Q: The target is a redoxin family protein from Polymorphobacter: MTLWRRPSRIVAPVALGLAVVLLGYRWSQRPVDHPAIGAPFPPLALASLSGTPPLTDAGLRAGHVTLVNLFASWCVPCRAEAPQLAALHDAGLVVVGIAVRDTPGDAAAFIAATHSKFDHVELDPHSAVQAALGTTGIPETWVVDGHGFVRARFTGDLHAGDLPAVRAAVAAAS

The starting design is an 80-residue minibinder: GPPYGYYPSYKERKRRARIHRIEIRIALRLIIIKRRLVRILERRARKAKSREEREDILEFRRHIIAGADLIIFVLLLPPP

Folding the sequences together gives this model.
Amino acid sequence: MTLWRRPSRIVAPVALGLAVVLLGYRWSQRPVDHPAIGAPFPPLALASLSGTPPLTDAGLRAGHVTLVNLFASWCVPCRAEAPQLAALHDAGLVVVGIAVRDTPGDAAAFIAATHSKFDHVELDPHSAVQAALGTTGIPETWVVDGHGFVRARFTGDLHAGDLPAVRAAVAAAS
Amino acid sequence: GPPYGYYPSYKERKRRARIHRIEIRIALRLIIIKRRLVRILERRARKAKSREEREDILEFRRHIIAGADLIIFVLLLPPP
Repeated sequence: MTLWRRPSRIVAPVALGLAVVLLGYRWSQRPVDHPAIGAPFPPLALASLSGTPPLTDAGLRAGHVTLVNLFASWCVPCRAEAPQLAALHDAGLVVVGIAVRDTPGDAAAFIAATHSKFDHVELDPHSAVQAALGTTGIPETWVVDGHGFVRARFTGDLHAGDLPAVRAAVAAAS
Repeated sequence: GPPYGYYPSYKERKRRARIHRIEIRIALRLIIIKRRLVRILERRARKAKSREEREDILEFRRHIIAGADLIIFVLLLPPP
């Protein structure tokens, strides 16, 4: 029981070492900004869905925040988030849909079936916007400020509990 | 304005919340274990045969408290 009679020499360095490891682990789990954040939103060279107003690059720099949602009709989680996007639109936010690797007919059917509310719907059959942003997943929602700069990225389907964070990102971009 | 950022998905936030709940449970268990060990050490210090033995036990108790409290503090920090 030599350590018991010199009792504390191991406890302090072990506890400190564990605390350093735990703090290091927590540091490694912090959110990391996507490289596209702070950069201009990629130039739009997309066709608009028939019956919707076209979105232009100038429209992204029009002085208001724009939510850009990347979706597809074949994307199951995209259906689940439609009510959250509609709630953001009903709150007065500009919401743009980009149908990725989808056909105009299927995108239109999806929008009708989900009661989606988009100010603009653009068609991206070759994933050009995803390639330019450096992302591969859908759904994703991107926050673009009134000068056309990317300010936030939300990966995966939005849940009702995410809406305060989305509104905070919009406020920060305003 | 506030820093711009990547916002984790709902699945990632749920995973982080589960991990944080586990951290809290571990911290609560450590509080209980610490209190039990401190009581044991205090009883042994009262029954010590010499002043030197008593002082050694109380020094060990002090380091147990400080070490446990440090780990508990880190576990109870809010998520990053």

Where do they meet?

A: A short binder strand pairs with the target strand at R151–T155. The binder's first helix makes mostly polar contacts, while its second helix and tail follow the target's largely hydrophobic N-terminal helix. All structures and binding effects here are predicted from modelled interfaces, not measured.

Q: With that as the template, what do Y7L, P8N and G67W do?

A: The variant ranks worse. It has no reliable pose, so its contacts are unknown. Losing the binder's Y7 ring, which lies against target A152, F154, A165 and A169, is one possible cause.

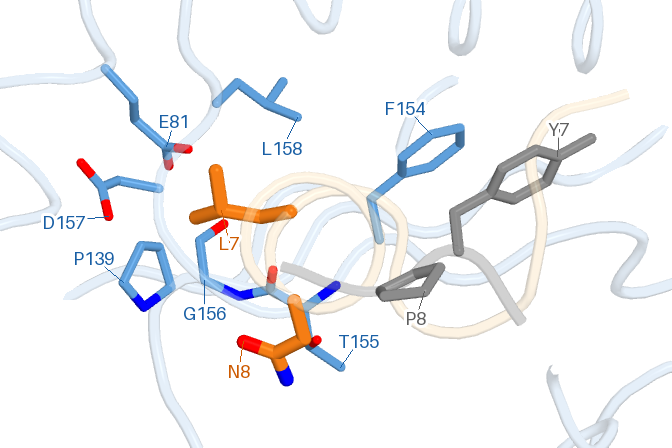
Y7L and P8N overlaid on the template's pose near target F154 and T155, with old side chains gray, new ones orange and target residues blue. In every panel, a dashed line is a polar contact in that particular model; the text goes by what most predictions agree on, which may be fewer bonds.

Q: What about G5Y with H63A?

A: The pair is predicted to be neutral. In the binder strand, Y5 reaches target A169 and A172 but loses a backbone hydrogen bond to target R153. In the second helix, A63 gives up a hydrogen bond to target S8. Gains and losses may cancel.

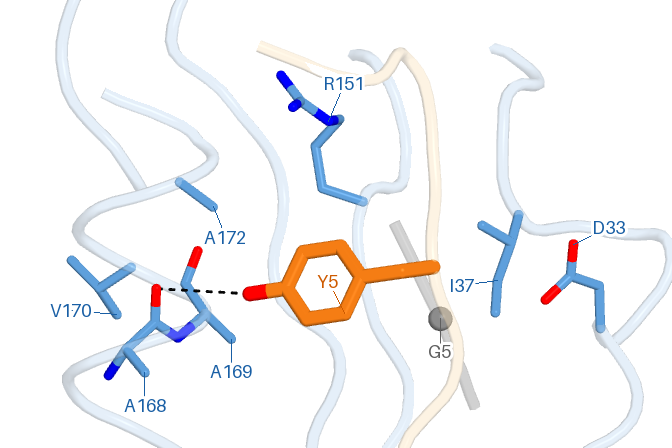
G5Y beside target R151, A169 and A172.

Q: And F60L, I71V and P80W?

A: This variant is favored by the calculation and becomes the template. In the tail, W80 lies against target R26, R30 and P31 and hydrogen-bonds to the target R26 backbone, offering a broad ring and a donor that proline lacks. In the second helix, L60 trades target V11 for S8, and V71 retains only target L18. The tryptophan may help, but its effect is not isolated.

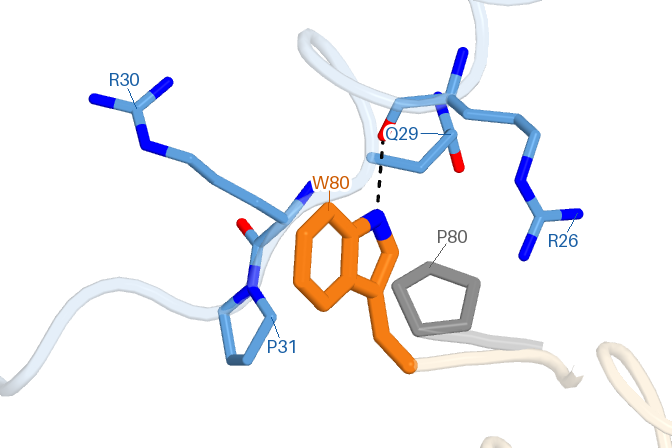
P80W with target R26, Q29, R30 and P31.

Q: What does E52K do in the second helix?

A: The ranking is essentially unchanged. The glutamate has no steady partner here, and the lysine's positive charge near target R6 carries no evident cost.

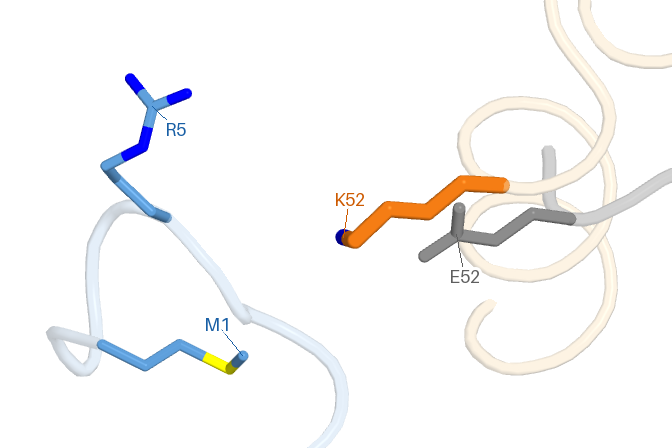
E52K with target M1 and R5.

Q: How do Y4S, R15N and P78L fare?

A: They are expected to reduce affinity. Binder S4 only grazes target R151, where tyrosine packed, and N15 drops the first helix's R15 hydrogen bond to target Q29. Although L78 reaches target L23, binder L77 and W80 lose their hydrogen bonds to target R26. Any of these losses could matter.

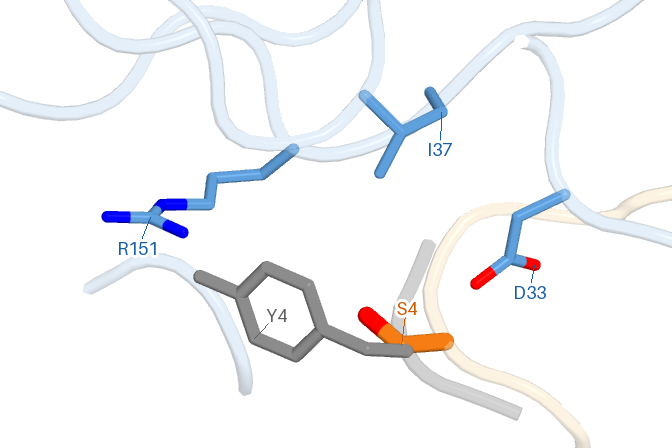
Y4S near target D33, I37 and R151.

Q: And E52S?

A: This replacement is predicted to be neutral. Neither side chain holds a steady contact with the target.

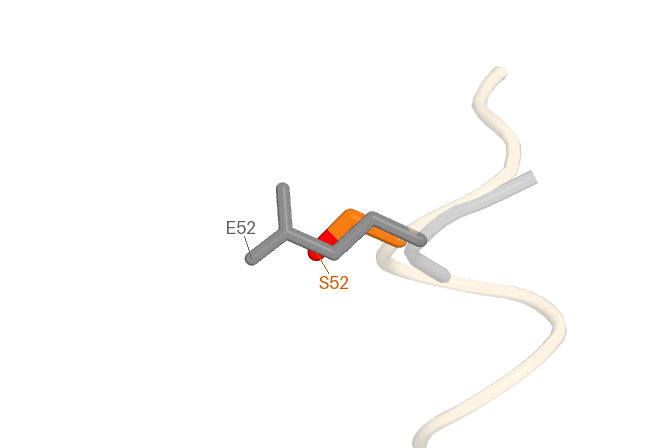
E52S, with the template overlaid on the variant's pose.

Q: What happens with Y7S and W80P?

A: The calculation disfavors them and yields no dependable pose. Aromatic rings disappear from both strand and tail, plausibly removing packing against target F154 and around target R30.

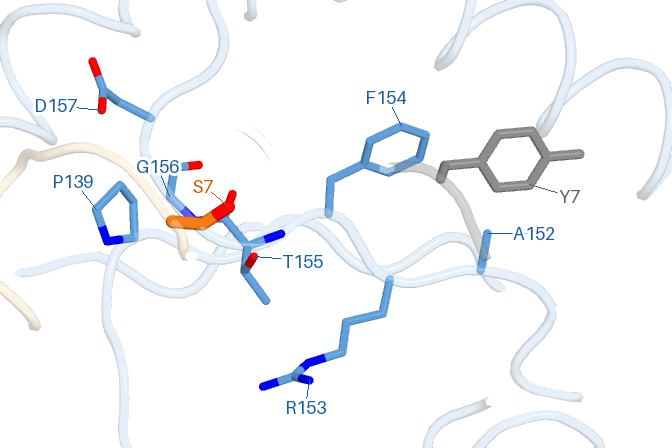
Y7S overlaid on the template's pose near target A152 and F154.

Q: What about Y6D in the strand?

A: It ranks far better and is carried forward. Where tyrosine rested against target P31, aspartate forms a salt bridge with target R153 and hydrogen-bonds to the target H34 backbone, while its own backbone bonds to target D33. Binder Y7 also gains backbone pairing with target R153 and T155. A small acid seems to suit this polar spot and help seat the strand.

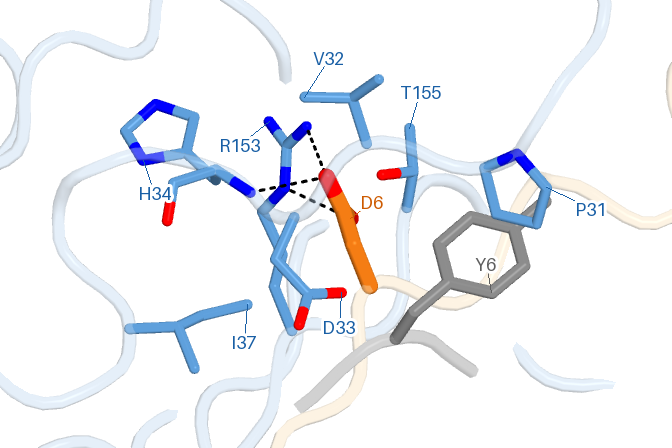
Y6D among target P31, D33, H34 and R153.

Q: And E23Q together with E52K?

A: The pair is predicted to be beneficial and joins the template. Binder E23, in the first helix, loses a salt bridge to target R26, and E52 loses one it now has with target R6. Meanwhile, binder R16 gains a hydrogen bond to target Q29, and I19 meets target Y25. The first helix may settle better, but these contacts do not clearly explain the gain.

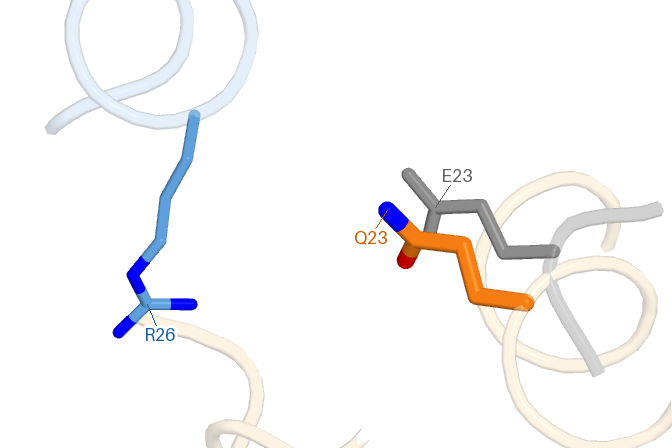
E23Q beside target R26.

Q: What does I19A do?

A: It ranks about the same. Its packing against target Y25 goes, as does the bond from binder R16 to target Q29, so both appear dispensable.

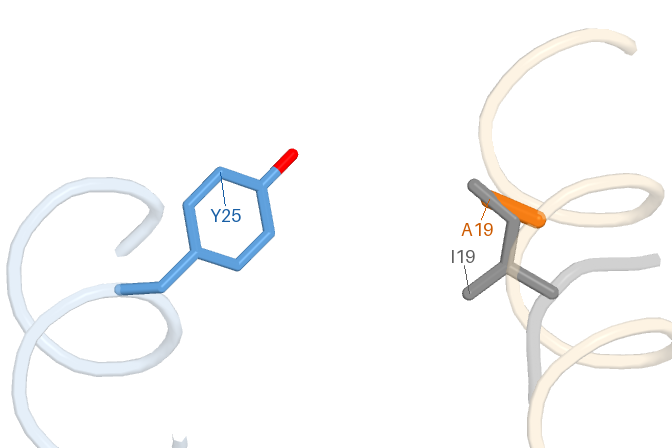
I19A beside target Y25.

Q: How about P3V, Y4D and L60H?

A: No clear change in affinity is expected. Binder V3 adds target A168 and A169 to its contacts, D4 forms a salt bridge with target R151, and H60 reaches target W4. Extra contacts at these edges bring no net benefit.

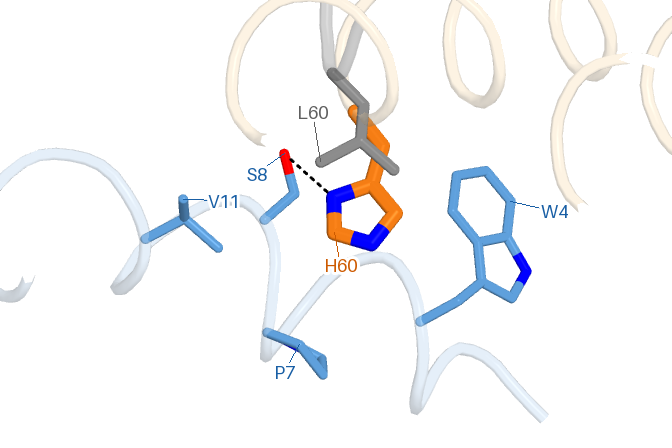
L60H with target W4, P7 and S8.

Q: And P3I, D6R and G67I?

A: This variant is strongly disfavored, and its placement is uncertain. Arginine at binder position 6 removes the acid paired with target R153 and would put like charges together. That is a plausible cause, though bulk at binder position 67, close to target A15, could contribute.

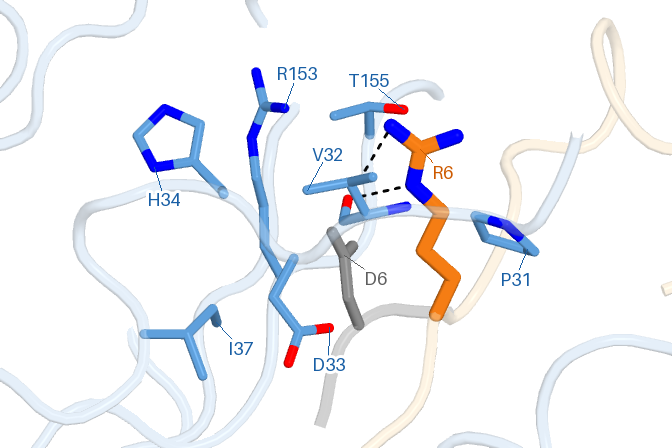
D6R near target D33, H34 and R153.

Q: What comes of Y7T, L75V and P78Q?

A: They rank far worse, without a trustworthy pose. In the template, Y7 covers target A152 and F154, L75 touches target L22, and the P78 backbone bonds to target R26. Every variant lacking Y7 suffers, suggesting its ring matters, although none changes it alone.

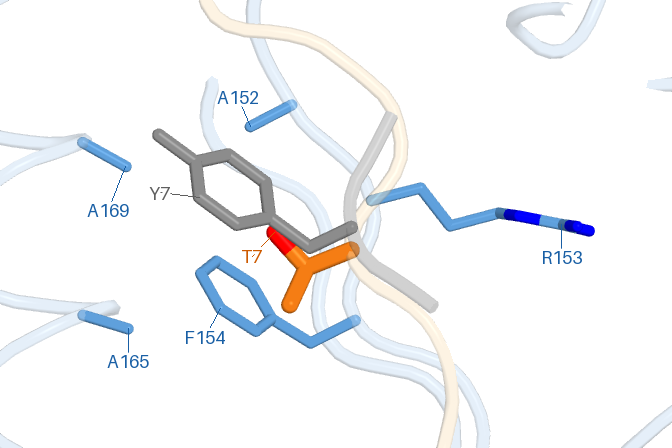
Y7T near target A152, R153 and F154.

Q: What about G5L, E12A and L77K?

A: They are predicted to be strongly deleterious, with no reliable pose to explain why. Binder G5 pairs with target R153, E12 only brushes target Q29, and L77 rests on target R26. Lysine might repel that arginine. Since tyrosine is tolerated at position 5 in an earlier variant, a strict need for glycine seems unlikely.

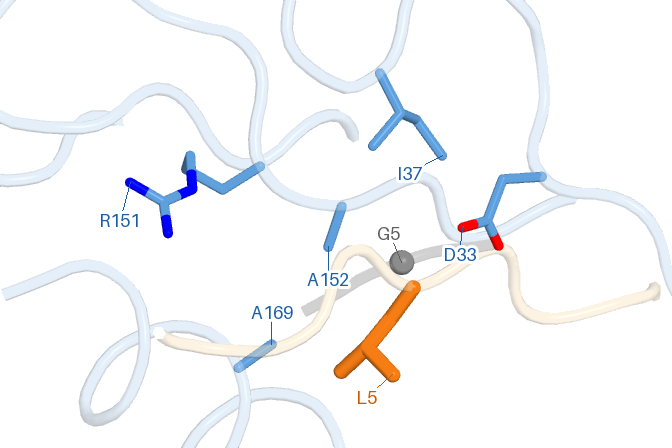
G5L near target I37, R151 and A152.

Q: And D6E with R15L?

A: The calculation has no real preference. Binder E6 keeps the aspartate's bonds to target D33, H34 and R153, suggesting that charge matters more than length. L15 loses the hydrogen bond to target Q29 without evident cost.

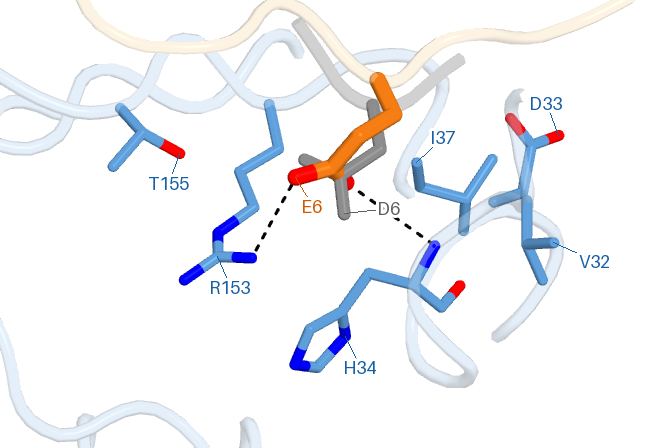
D6E with target D33, H34 and R153.

Q: How do G67Y, L70M and V71M fare in the second helix?

A: They are expected to reduce affinity greatly. Binder Y67 meets target A12 and A15, M70 stays on target A19, and M71 moves from target A15 to L18, A19 and L22. However, binder L60 loses target S8, and H63 and I64 lose target V11. The added bulk may lever the helices apart at that end.

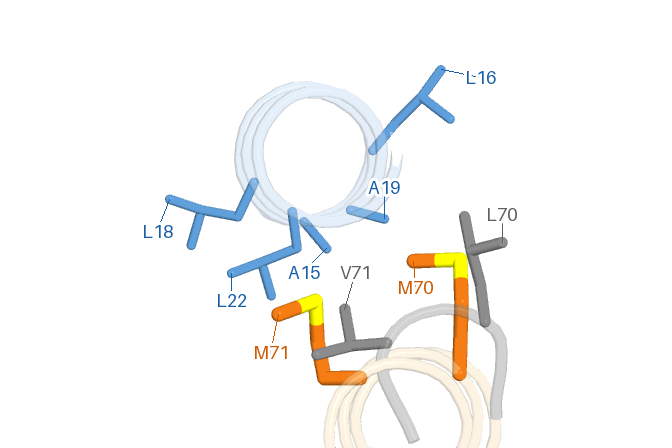
V71M and L70M along target A15, L18, A19 and L22.

Q: And I57M in the same helix?

A: It is predicted to be neutral. Neither residue steadily touches the target, and the first helix's R16 and I19 contacts lapse without apparent penalty.

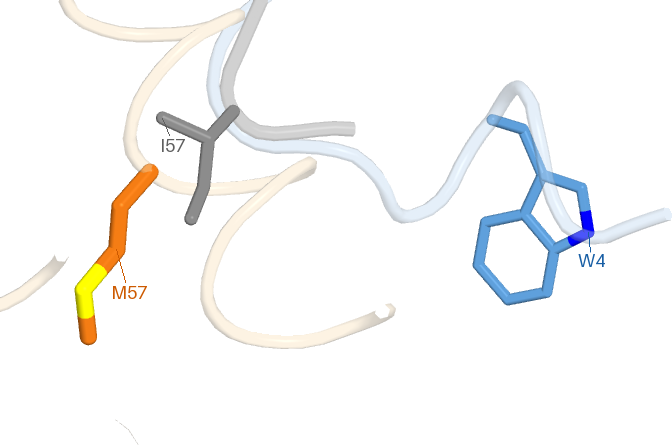
I57M near target W4.

Q: Which design ranks best overall?

A: The one carrying Y6D, E23Q, E52K, F60L, I71V and P80W, which ranks far better than the start and has a confidently predicted interface: GPPYGDYPSYKERKRRARIHRIQIRIALRLIIIKRRLVRILERRARKAKSRKEREDILELRRHIIAGADLVIFVLLLPPW

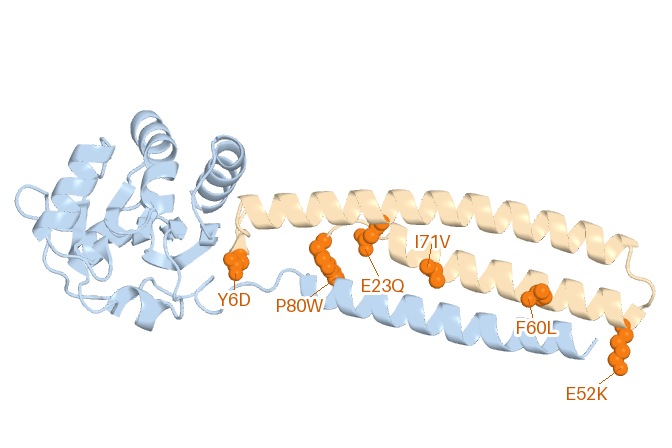
The final complex, with the target pale blue, the binder pale orange and side chains that differ from the start as orange spheres.

Q: What does this target want from a binder?

A: The predictions favor a paired strand with an acid at binder position 6, facing target R153, and probably tyrosine at 7, against target A152 and F154. Along the target helix, they favor a mostly hydrophobic binder face of L60, H63, I64, L70, V71, V74 and L75, with glycine at 67. A tail of L77, P78 and W80 covers target R26 and its neighbors.

They disfavor variants that put a positive charge at 6 or 77, remove the ring at 7, replace P78 or crowd position 67, though each warning rests on combined replacements. Binder positions 19, 52 and 57 appear tolerant.